# Antibody Fv variants against a bacterial YCII-related domain-containing protein

Target, a bacterial YCII-related domain-containing protein: MKYMLLINSPATPQDEPDPEAASFEEWVTYDKSVRESGVHVSGHSLADLTTATVVRVNASGERAVTDGPFAETREVLGGYYVIDVPDLDVALDWAARCPGARGRGSVVVRPIADFD

Starting Fv (heavy-chain residues prefixed H:, light-chain L:, target unprefixed, each chain numbered sequentially): VH: QVQLVQSGAEVKKPGASVKVSCKASGYTFTSYDIHWVRQAPGQGLEWMGTIFHFYGLTNYAQKFQGRVSMTRDTSTSTVYMELSSLRYEDTAVYYCARSLVQNIIPGLRGEGDSLEYWGQGTLVTVSS VL: QSVLTQPASVSGSPGQSITISCTGTSSDVGYDNYVSWYQQHPGKAPKLMIYEVSKRPSGVSSRFSGSKSGNTASLTISGLQAEDEADYYCFSLTDITELVFGGGTKLTVL

A model of the two together, with the target as the first chain:
């Protein structure tokens, strides 16, 4: 079954490192372990929220295009993985090992709908 | 325009520490990483480390591990590089440089980085 | 520590094309790692000329091009001009976390 691991980070930048957050080496090691384990389907770090663009189309078909950031959100999607694992327990194990689950961040685990 | 303005030249004795500042302007300071690069007189460029915008994480070149500290102050848009236990071979021009890439999570990228904008350099001279 | 090897110097005449090499290993340049190139005039900070192997930043002349084959990245300067006389450095990831410059190449325009 495929699961998306949604890696959230604090919306507000921090001057001081979060003492409970993982190191850069831990992030690199985790990414390598996911890719080498054979469960990896895809994964990306997203560009900073200030690069985000919002598109809305009104009832008359007119496009409205606006820039980010989302000033009132507490967390932002920073990156993701898609993994293919036997079940949710294995997906939760991968999420718990993710450095993004520590400190002020979070990892949301969502099964990818499989419907023919 | 993007600018990185560094603190002035310094003269230090062996065993001392130096702290070089790099004040950024013309872009969203918290959206980009800062690298530190040095160049000894008549020598090539040497990467020292990176301070990431993400949680203020740092990645130091193995050569400088234990002697270098990189910090930032988002309220003044300033990064600092401190090098301790100075030696004669630490005499160099020290540059700060802004990353090209705007990543939220630096460890997920894996392909490296590029140094788009550079400070003017800070000469640090270590002499007795 | 891994070293990116560049020739110490290259030279060319105005209007010629020249190529500067940057040789690493199968685990860095020969892998999927990006390579960037920097120009440095005497007494000045470096300037980014090429990123992601072959891309040019805004404001960099199309006379500058980059490529990679096997373990070697290359910077090519066509239509050589006097102001191209400078030092040139390649830059790449040579470890999971170690970024390294090449030794540098002095370009002389004769």
């Amino acid at each position: 079954m495929k699961y998306m691991l949604l890696i959230n980070s604090p919306a507000t930048p921090q001057d001081e490192p979060d003492p409970e957050a993982a190191s850069f080496e831990e992030w690199v090691t985790y990414d390598k372990s996911v890719r080498e384990s054979g469960v990896h389907v895809s994964g990306h770090s997203l560009a900073d929220l200030t690069t985000a663009t919002v598109v809305r189309v009104n009832a008359s078909g007119e496009r409205a295009v606006t820039d980010g950031p989302f000033a009132e959100t507490r967390e932002v999607l920073g990156g993701y993985y898609v993994i293919d694992v036997p079940d949710l327990d294995v997906a939760l194990d991968w999420a718990a090992r993710c450095p993004g689950a520590r400190g002020r961040g979070s990892v949301v685990v969502r099964p990818i709908a499989d419907f023919d | 325009q993007v600018q990185l303005v560094q603190s002035g030249a310094e003269v230090k004795k062996p065993g001392a520490s130096v702290k070089v500042s790099c004040k950024a302007s013309g872009y969203t300071f918290t959206s980009y990483d800062i690298h530190w690069v040095r160049q000894a007189p008549g020598q090539g460029l040497e990467w020292m480390g990176t301070i990431f915008h993400f949680y203020g994480l740092t990645n130091y070149a193995q050569k400088f591990q234990g002697r270098v500290s990189m910090t930032r102050d988002t309220s003044t848009s300033t990064v600092y590089m401190e090098l301790s236990s100075l030696r004669y071979e630490d005499t160099a021009v020290y540059y700060c440089a802004r990353s090209l890439v705007q990543n939220i999570i630096p460890g997920l990228r894996g392909e490296g980085d590029s140094l788009e904008y550079w400070g003017q350099g800070t000469l640090v001279t270590v002499s007795s | 520590q891994s070293v990116l090897t560049q020739p110490a110097s290259v030279s060319g005449s105005p209007g010629q094309s020249i190529t500067i090499s940057c040789t690493g290993t199968s685990s860095d340049v020969g892998y999927d790692n990006y390579v960037s190139w920097y120009q440095q005039h005497p007494g000045k900070a470096p300037k980014l000329m090429i990123y992601e192997v072959s891309k040019r930043p805004s404001g960099v002349s199309s006379r500058f091009s980059g490529s990679k084959s096997g373990n070697t990245a290359s910077l090519t300067i066509s239509g050589l001009q006097a102001e191209d006389e400078a030092d040139y450095y390649c830059f790449s990831l040579t470890d999971i976390t170690e970024l390294v410059f090449g030794g540098g190449t002095k370009l002389t325009v004769l």

All structures and outcomes described here are computed, and none is an experimental measurement.

## H:Y55E and L:D32E

Combining H:Y55E with L:D32E is predicted to strengthen binding relative to the starting design, the first parent. In CDR-H2, H:Y55 rests against target P10 and hydrogen-bonds to the G105 backbone. Glutamate trades these contacts for a salt bridge with the target's loop residue R104, which plausibly outweighs its proximity to the acidic D18. Position L:32 in CDR-L1 makes no persistent target contact with either side chain, although the edits are not tested apart. This variant becomes the parent.

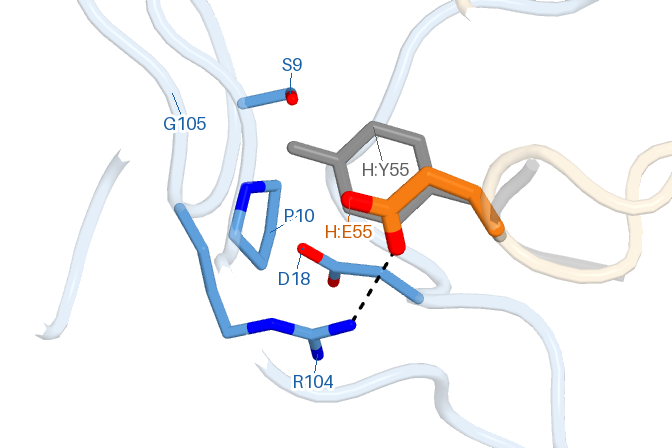
H:Y55E near target P10, D18, R104 and G105, with the old side chain in gray, the new one in orange and target residues in blue. These views use one predicted model apiece and draw its polar contacts as dashes; some don't hold up in repeat predictions, and the text doesn't count them.

## H:F54W and H:N103W

The variant carrying H:F54W and H:N103W is disfavored by the calculation. At H:54 in CDR-H2, tryptophan meets the same target residues as phenylalanine, S9 and W27. In CDR-H3, H:N103 lies against the strand residue S45, whereas H:W103 only grazes the stretch from S45 to D48. The neighboring H:I104 also loses its backbone hydrogen bond to S45, suggesting that the bulky indole disturbs the loop's fit along the strand. Neither edit is kept.

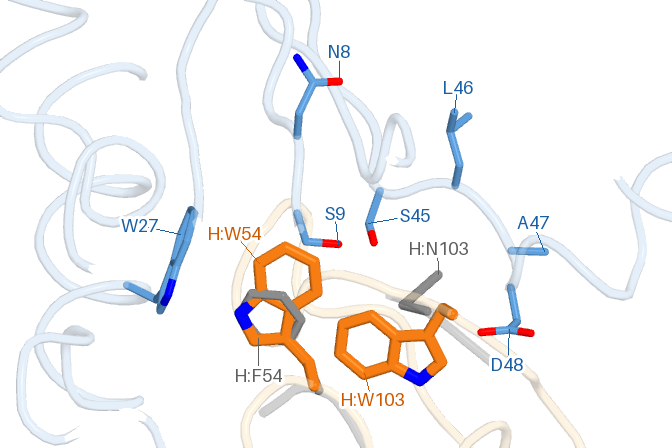
H:F54W and H:N103W with target S9, W27 and S45 to D48.

## H:N103W and H:P106E

Together, H:N103W and H:P106E are expected to reduce affinity sharply. In the parent, these CDR-H3 residues touch S45 and the helix residue F24, respectively. The variant cannot be placed reliably on the target, so its contacts offer no explanation. On chemical grounds, glutamate removes proline's backbone constraint and brings a charge to an aromatic surface. The parent is retained.

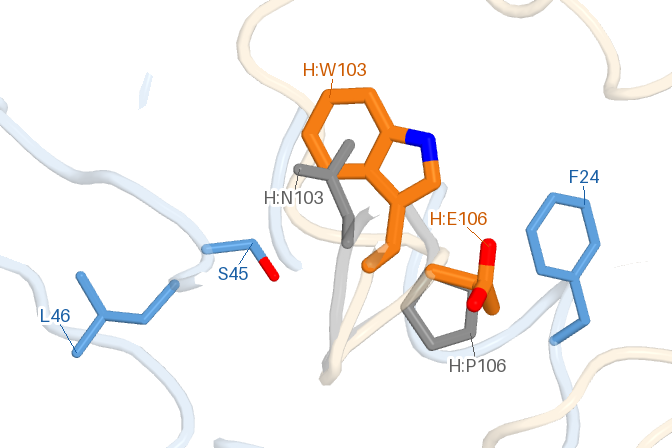
H:P106E and H:N103W with target F24, S45 and L46.

## H:P106E and H:R109K

The calculation strongly disfavors H:P106E paired with H:R109K. The parent's H:R109, in CDR-H3, forms a salt bridge with D31 and lies against the similarly charged R35, both helix residues. Lysine preserves the charge, making the replacement of the proline beside F24 the more drastic chemical change. No dependable binding geometry emerges to test that reading, and both edits are dropped.

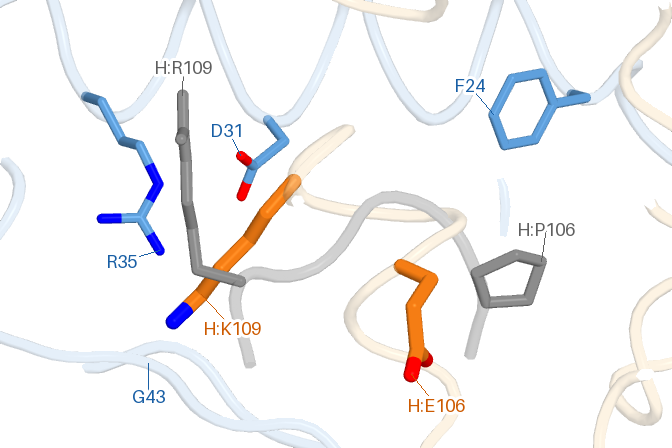
H:R109K and H:P106E with target F24, D31 and R35.

## H:F54Y and H:P106E

H:F54Y with H:P106E is predicted to weaken binding greatly, and the position of the Fv is again uncertain. Tyrosine adds only a hydroxyl to the ring that contacts S9 and W27. Similar failures with different partner edits point to H:P106E as the likely cause, though it is not examined alone. The parent stands.

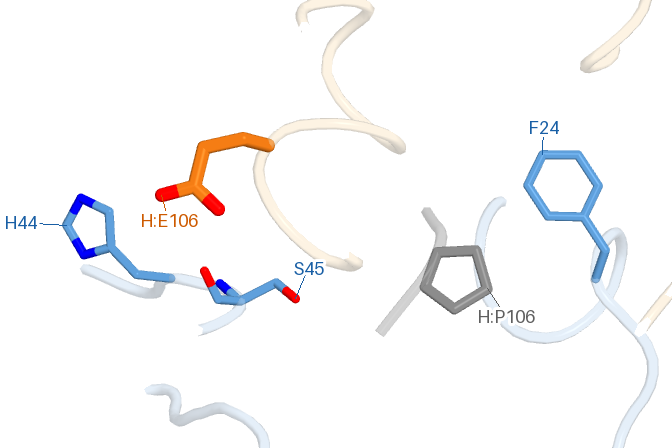
H:P106E with target F24, H44 and S45, the variant superposed on the parent's pose.

## H:Q102P and H:G107L

Introducing H:Q102P and H:G107L into CDR-H3 is expected to reduce affinity. Both original residues contact the target only marginally. H:P102 gains a main-chain hydrogen bond with D48, and H:L107 settles against F24 and V28, while H:R109 loses its packing with R35. These contacts do not readily explain the decline, and the variant is set aside.

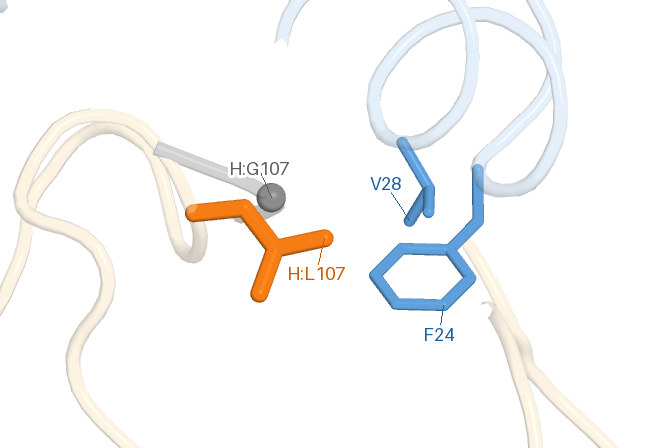
H:G107L beside target F24 and V28.

## H:G107I and L:T97K

With H:G107I and L:T97K, predicted affinity is essentially unchanged. Isoleucine reaches F24, W27, V28 and D31 on the helical surface that glycine only skims, but H:P106 loses contact with F24. In CDR-L3, lysine keeps the threonine's contacts with F24 and V28, loses that with E25 and forms no salt bridge. Gains and losses may cancel, and the parent remains in place.

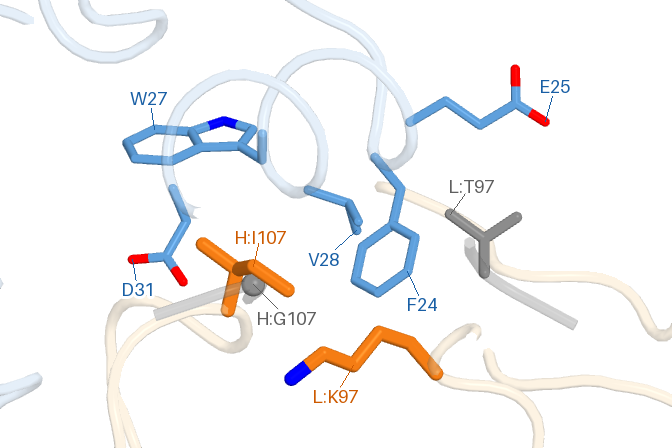
H:G107I and L:T97K with target F24, E25, W27, V28 and D31.

## H:S31G and H:I104S

The pair H:S31G and H:I104S is favored by the calculation. Glycine in CDR-H1 gives up the serine's hydrogen bond and packing with D48. In CDR-H3, H:S104 keeps the isoleucine's backbone hydrogen bonds to S45 and L46 and its contact with G78, but replaces packing against L46 to D48 with side-chain hydrogen bonds to the L46 and A47 backbone. H:N103 now hydrogen-bonds to S45 as well.

A small hydroxyl group appears to suit these accessible backbone groups better than a branched hydrocarbon, although the contribution of each edit is unresolved. Both are carried forward in the new parent.

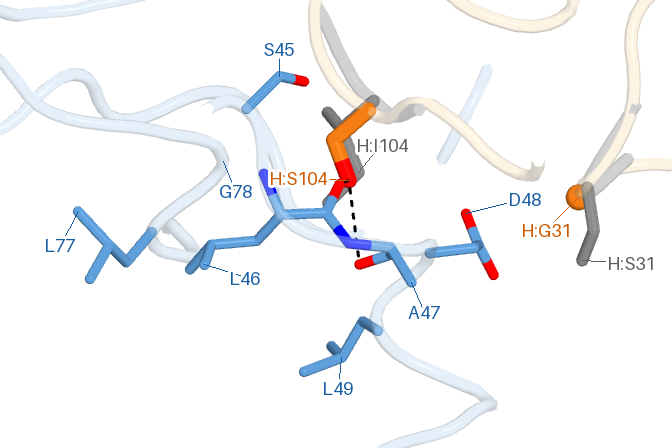
H:I104S and H:S31G with target S45 to L49 and G78.

## H:F54W and H:L108F

H:F54W combined with H:L108F is predicted to strengthen binding substantially. H:F54 contacts only W27 in this parent, whereas tryptophan also reaches the strand residues I7, N8 and S9 and the helix residue G100. In CDR-H3, H:F108 retains the leucine's contacts with H44, S45 and Y81 and extends to R35 and G43. New hydrogen bonds link the H:E55 backbone to R104 and H:Q102 to the D48 backbone.

The larger aromatic rings probably fill space between the target's strands and helices more completely. H:F54W added no contacts in its earlier pairing with H:N103W, so its effect may depend on the surrounding residues. This variant becomes the parent.

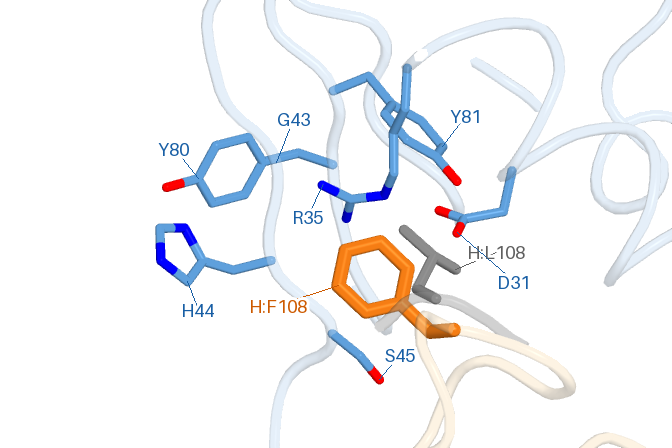
H:L108F among target R35, G43, H44, S45 and Y81.

## H:T30N and H:P106E

A large reduction in affinity is expected from H:T30N with H:P106E. In CDR-H1, asparagine only brushes P13, against which threonine sits closely. H:E106 loses the proline's contact with F24 and scarcely reaches W27, consistent with a poor match between a carboxylate and these aromatic rings. CDR-H2 also loses contacts with N8 and P10 and its backbone hydrogen bond to R104. Neither edit is retained.

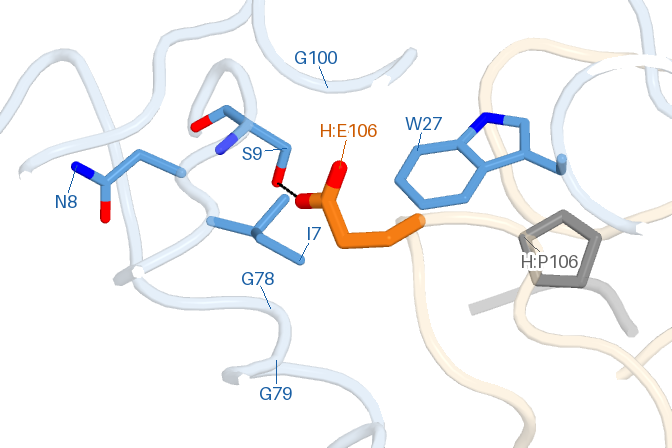
H:P106E with target I7 to S9, W27, G78 and G79, the parent superposed on the variant's pose.

## H:N103W and H:P106E in the updated parent

Applied to the current parent, H:N103W and H:P106E are strongly disfavored by the calculation. They replace an asparagine that hydrogen-bonds to S45 and a proline that lies against F24 and W27. As before, the complex cannot be modelled with confidence, so the intervening edits do not appear to make this pair tolerable. The parent is unchanged.

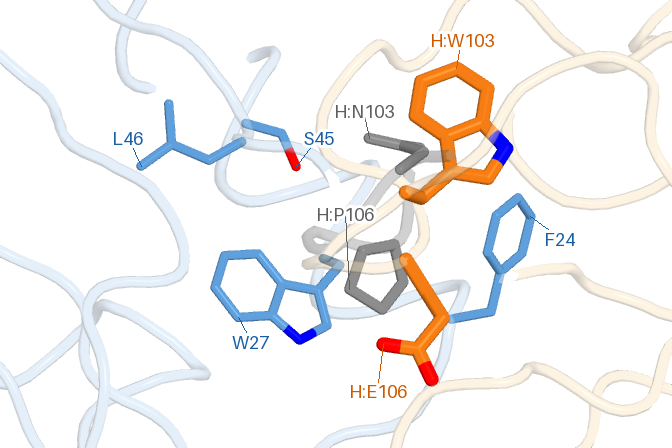
H:P106E and H:N103W with target F24, W27, S45 and L46.

## H:G31S and H:N103W

The reversion H:G31S, together with H:N103W, is predicted to weaken binding markedly. The restored serine hydrogen-bonds to D48 and T50, which glycine does not, while H:W103 touches S45 without the asparagine's hydrogen bond. H:W54 loses I7 and N8, and H:T28 loses T50. Tryptophan at H:103 may displace the surrounding loops, but a cost from the serine cannot be excluded. Both edits are discarded.

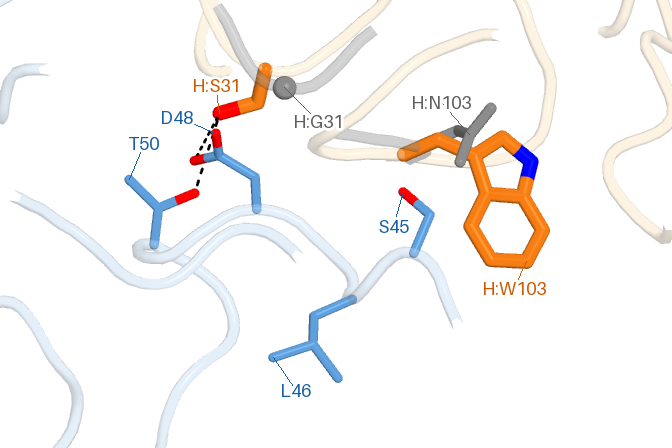
H:G31S and H:N103W with target S45, L46, D48 and T50.

## H:S104I and H:P106E

Pairing the reversion H:S104I with H:P106E is expected to reduce affinity severely. The edits remove both the hydroxyl that bonds to the L46 backbone and the proline ring facing F24 and W27. No reliable bound arrangement results. Since every variant containing H:P106E fares this poorly, the outcome says little about H:104 itself, and the parent is kept.

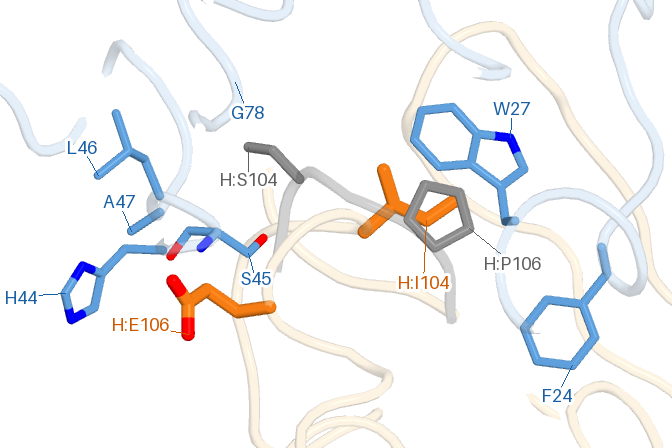
H:S104I and H:P106E with target F24, W27, S45, L46 and G78, the variant superposed on the parent's pose.

## H:F52L and H:N103W

The calculation heavily disfavors H:F52L with H:N103W. Leucine in CDR-H2 still meets F24, though without an aromatic ring. H:W103 forfeits the hydrogen bond to S45 and makes only glancing contact there. H:W54 again loses I7 and N8, and H:E55 loses its backbone hydrogen bond to R104. The recurring declines suggest that H:103 accommodates tryptophan poorly, and the variant is not adopted.

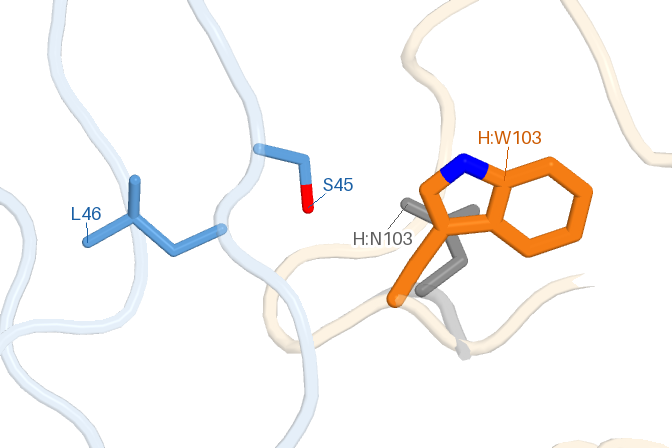
H:N103W beside target S45 and L46.

## H:G56F and H:Q102Y

Binding is predicted to weaken with H:G56F and H:Q102Y. Phenylalanine gives a previously unengaged CDR-H2 position contacts with D15, E16 and P17, a largely acidic stretch that may offer little to a hydrophobic ring. H:Y102 keeps A47 and adds T51 but lacks the glutamine's hydrogen bond to the D48 backbone. The H:E55 backbone bond to R104 also disappears. The added packing seems not to repay these polar losses, and the parent is retained.

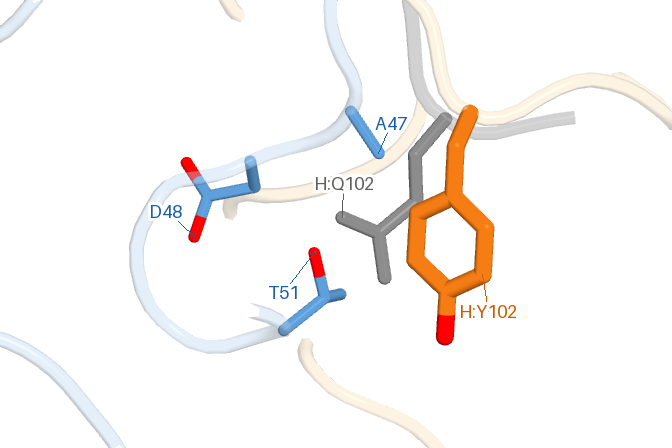
H:Q102Y with target A47, D48 and T51.

## H:F52I and H:G107S

The variant with H:F52I and H:G107S is disfavored by the calculation. Isoleucine maintains contact with F24, and serine sits more closely against W27 and D31 than glycine does. However, H:W54 loses I7 and N8, and H:E55 loses its backbone bond to R104. The same losses accompany H:F52L, so phenylalanine may help position CDR-H2, although they also occur in a variant that keeps it. Neither edit is carried forward.

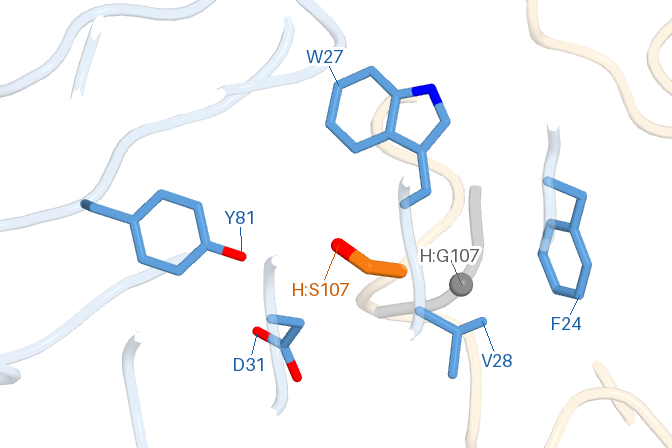
H:G107S with target F24, W27, V28 and D31.

## H:P106G and H:R109S

H:P106G together with H:R109S is expected to reduce affinity greatly. In the parent, the proline contacts F24 and W27, while H:R109 lies against R35 and hydrogen-bonds to D31 through its backbone. The variant has no well-defined placement on the target. Glycine introduces no charge, so lost packing or loop rigidity may matter at H:106, though shortening H:R109 could also contribute. The parent stands.

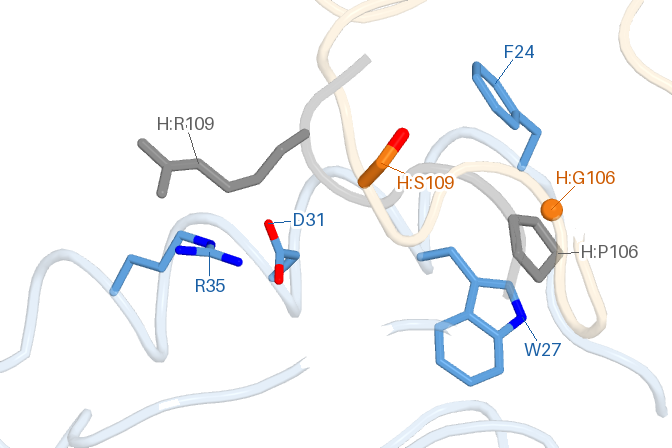
H:R109S and H:P106G with target F24, W27, D31 and R35.

## Final design and target preferences

The best design overall carries H:S31G, H:F54W, H:Y55E, H:I104S, H:L108F and L:D32E. It is predicted to bind far more strongly than the starting design, and its interface is modelled with confidence.

Final Fv: VH: QVQLVQSGAEVKKPGASVKVSCKASGYTFTGYDIHWVRQAPGQGLEWMGTIFHWEGLTNYAQKFQGRVSMTRDTSTSTVYMELSSLRYEDTAVYYCARSLVQNSIPGFRGEGDSLEYWGQGTLVTVSS VL: QSVLTQPASVSGSPGQSITISCTGTSSDVGYENYVSWYQQHPGKAPKLMIYEVSKRPSGVSSRFSGSKSGNTASLTISGLQAEDEADYYCFSLTDITELVFGGGTKLTVL

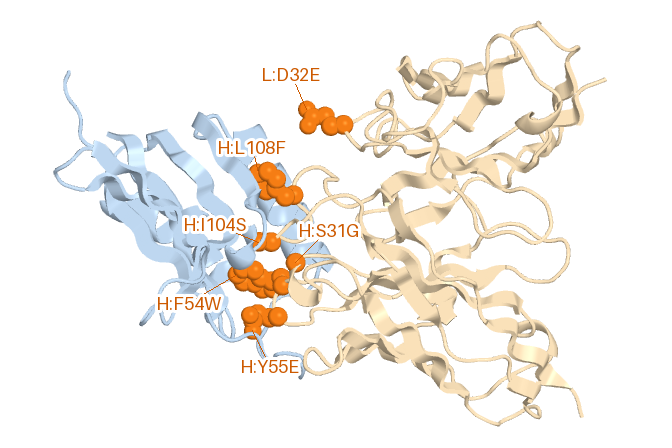
The final complex, with the target in pale blue, the binder in pale orange and side chains that differ from the start as orange spheres.

CDR-H2 and CDR-H3 carry most of the modelled interface, supported by framework contacts from H:R72 and H:T74 to Q14 and D15. The predictions favor large aromatic side chains between the target's strands and helices: tryptophan at H:54 against I7 to S9 and W27, and phenylalanine at H:108 against R35, G43 to S45 and Y81. Around F24 and W27, they favor retaining the nonpolar H:F52 and H:P106, alongside H:I105, which is unchanged throughout.

Along S45 to D48, the preference is for hydrogen-bonding side chains of modest size, namely H:Q102, H:N103 and H:S104. An acidic residue at H:55 complements target R104.

The predictions argue most consistently against replacing H:P106, particularly with glutamate, and against tryptophan at H:103. Variants with aliphatic residues at H:52, or with side chains added at H:56 or H:107, show no net gain, even where they make new contacts. Because all edits are made in pairs, these position-specific preferences remain inferences.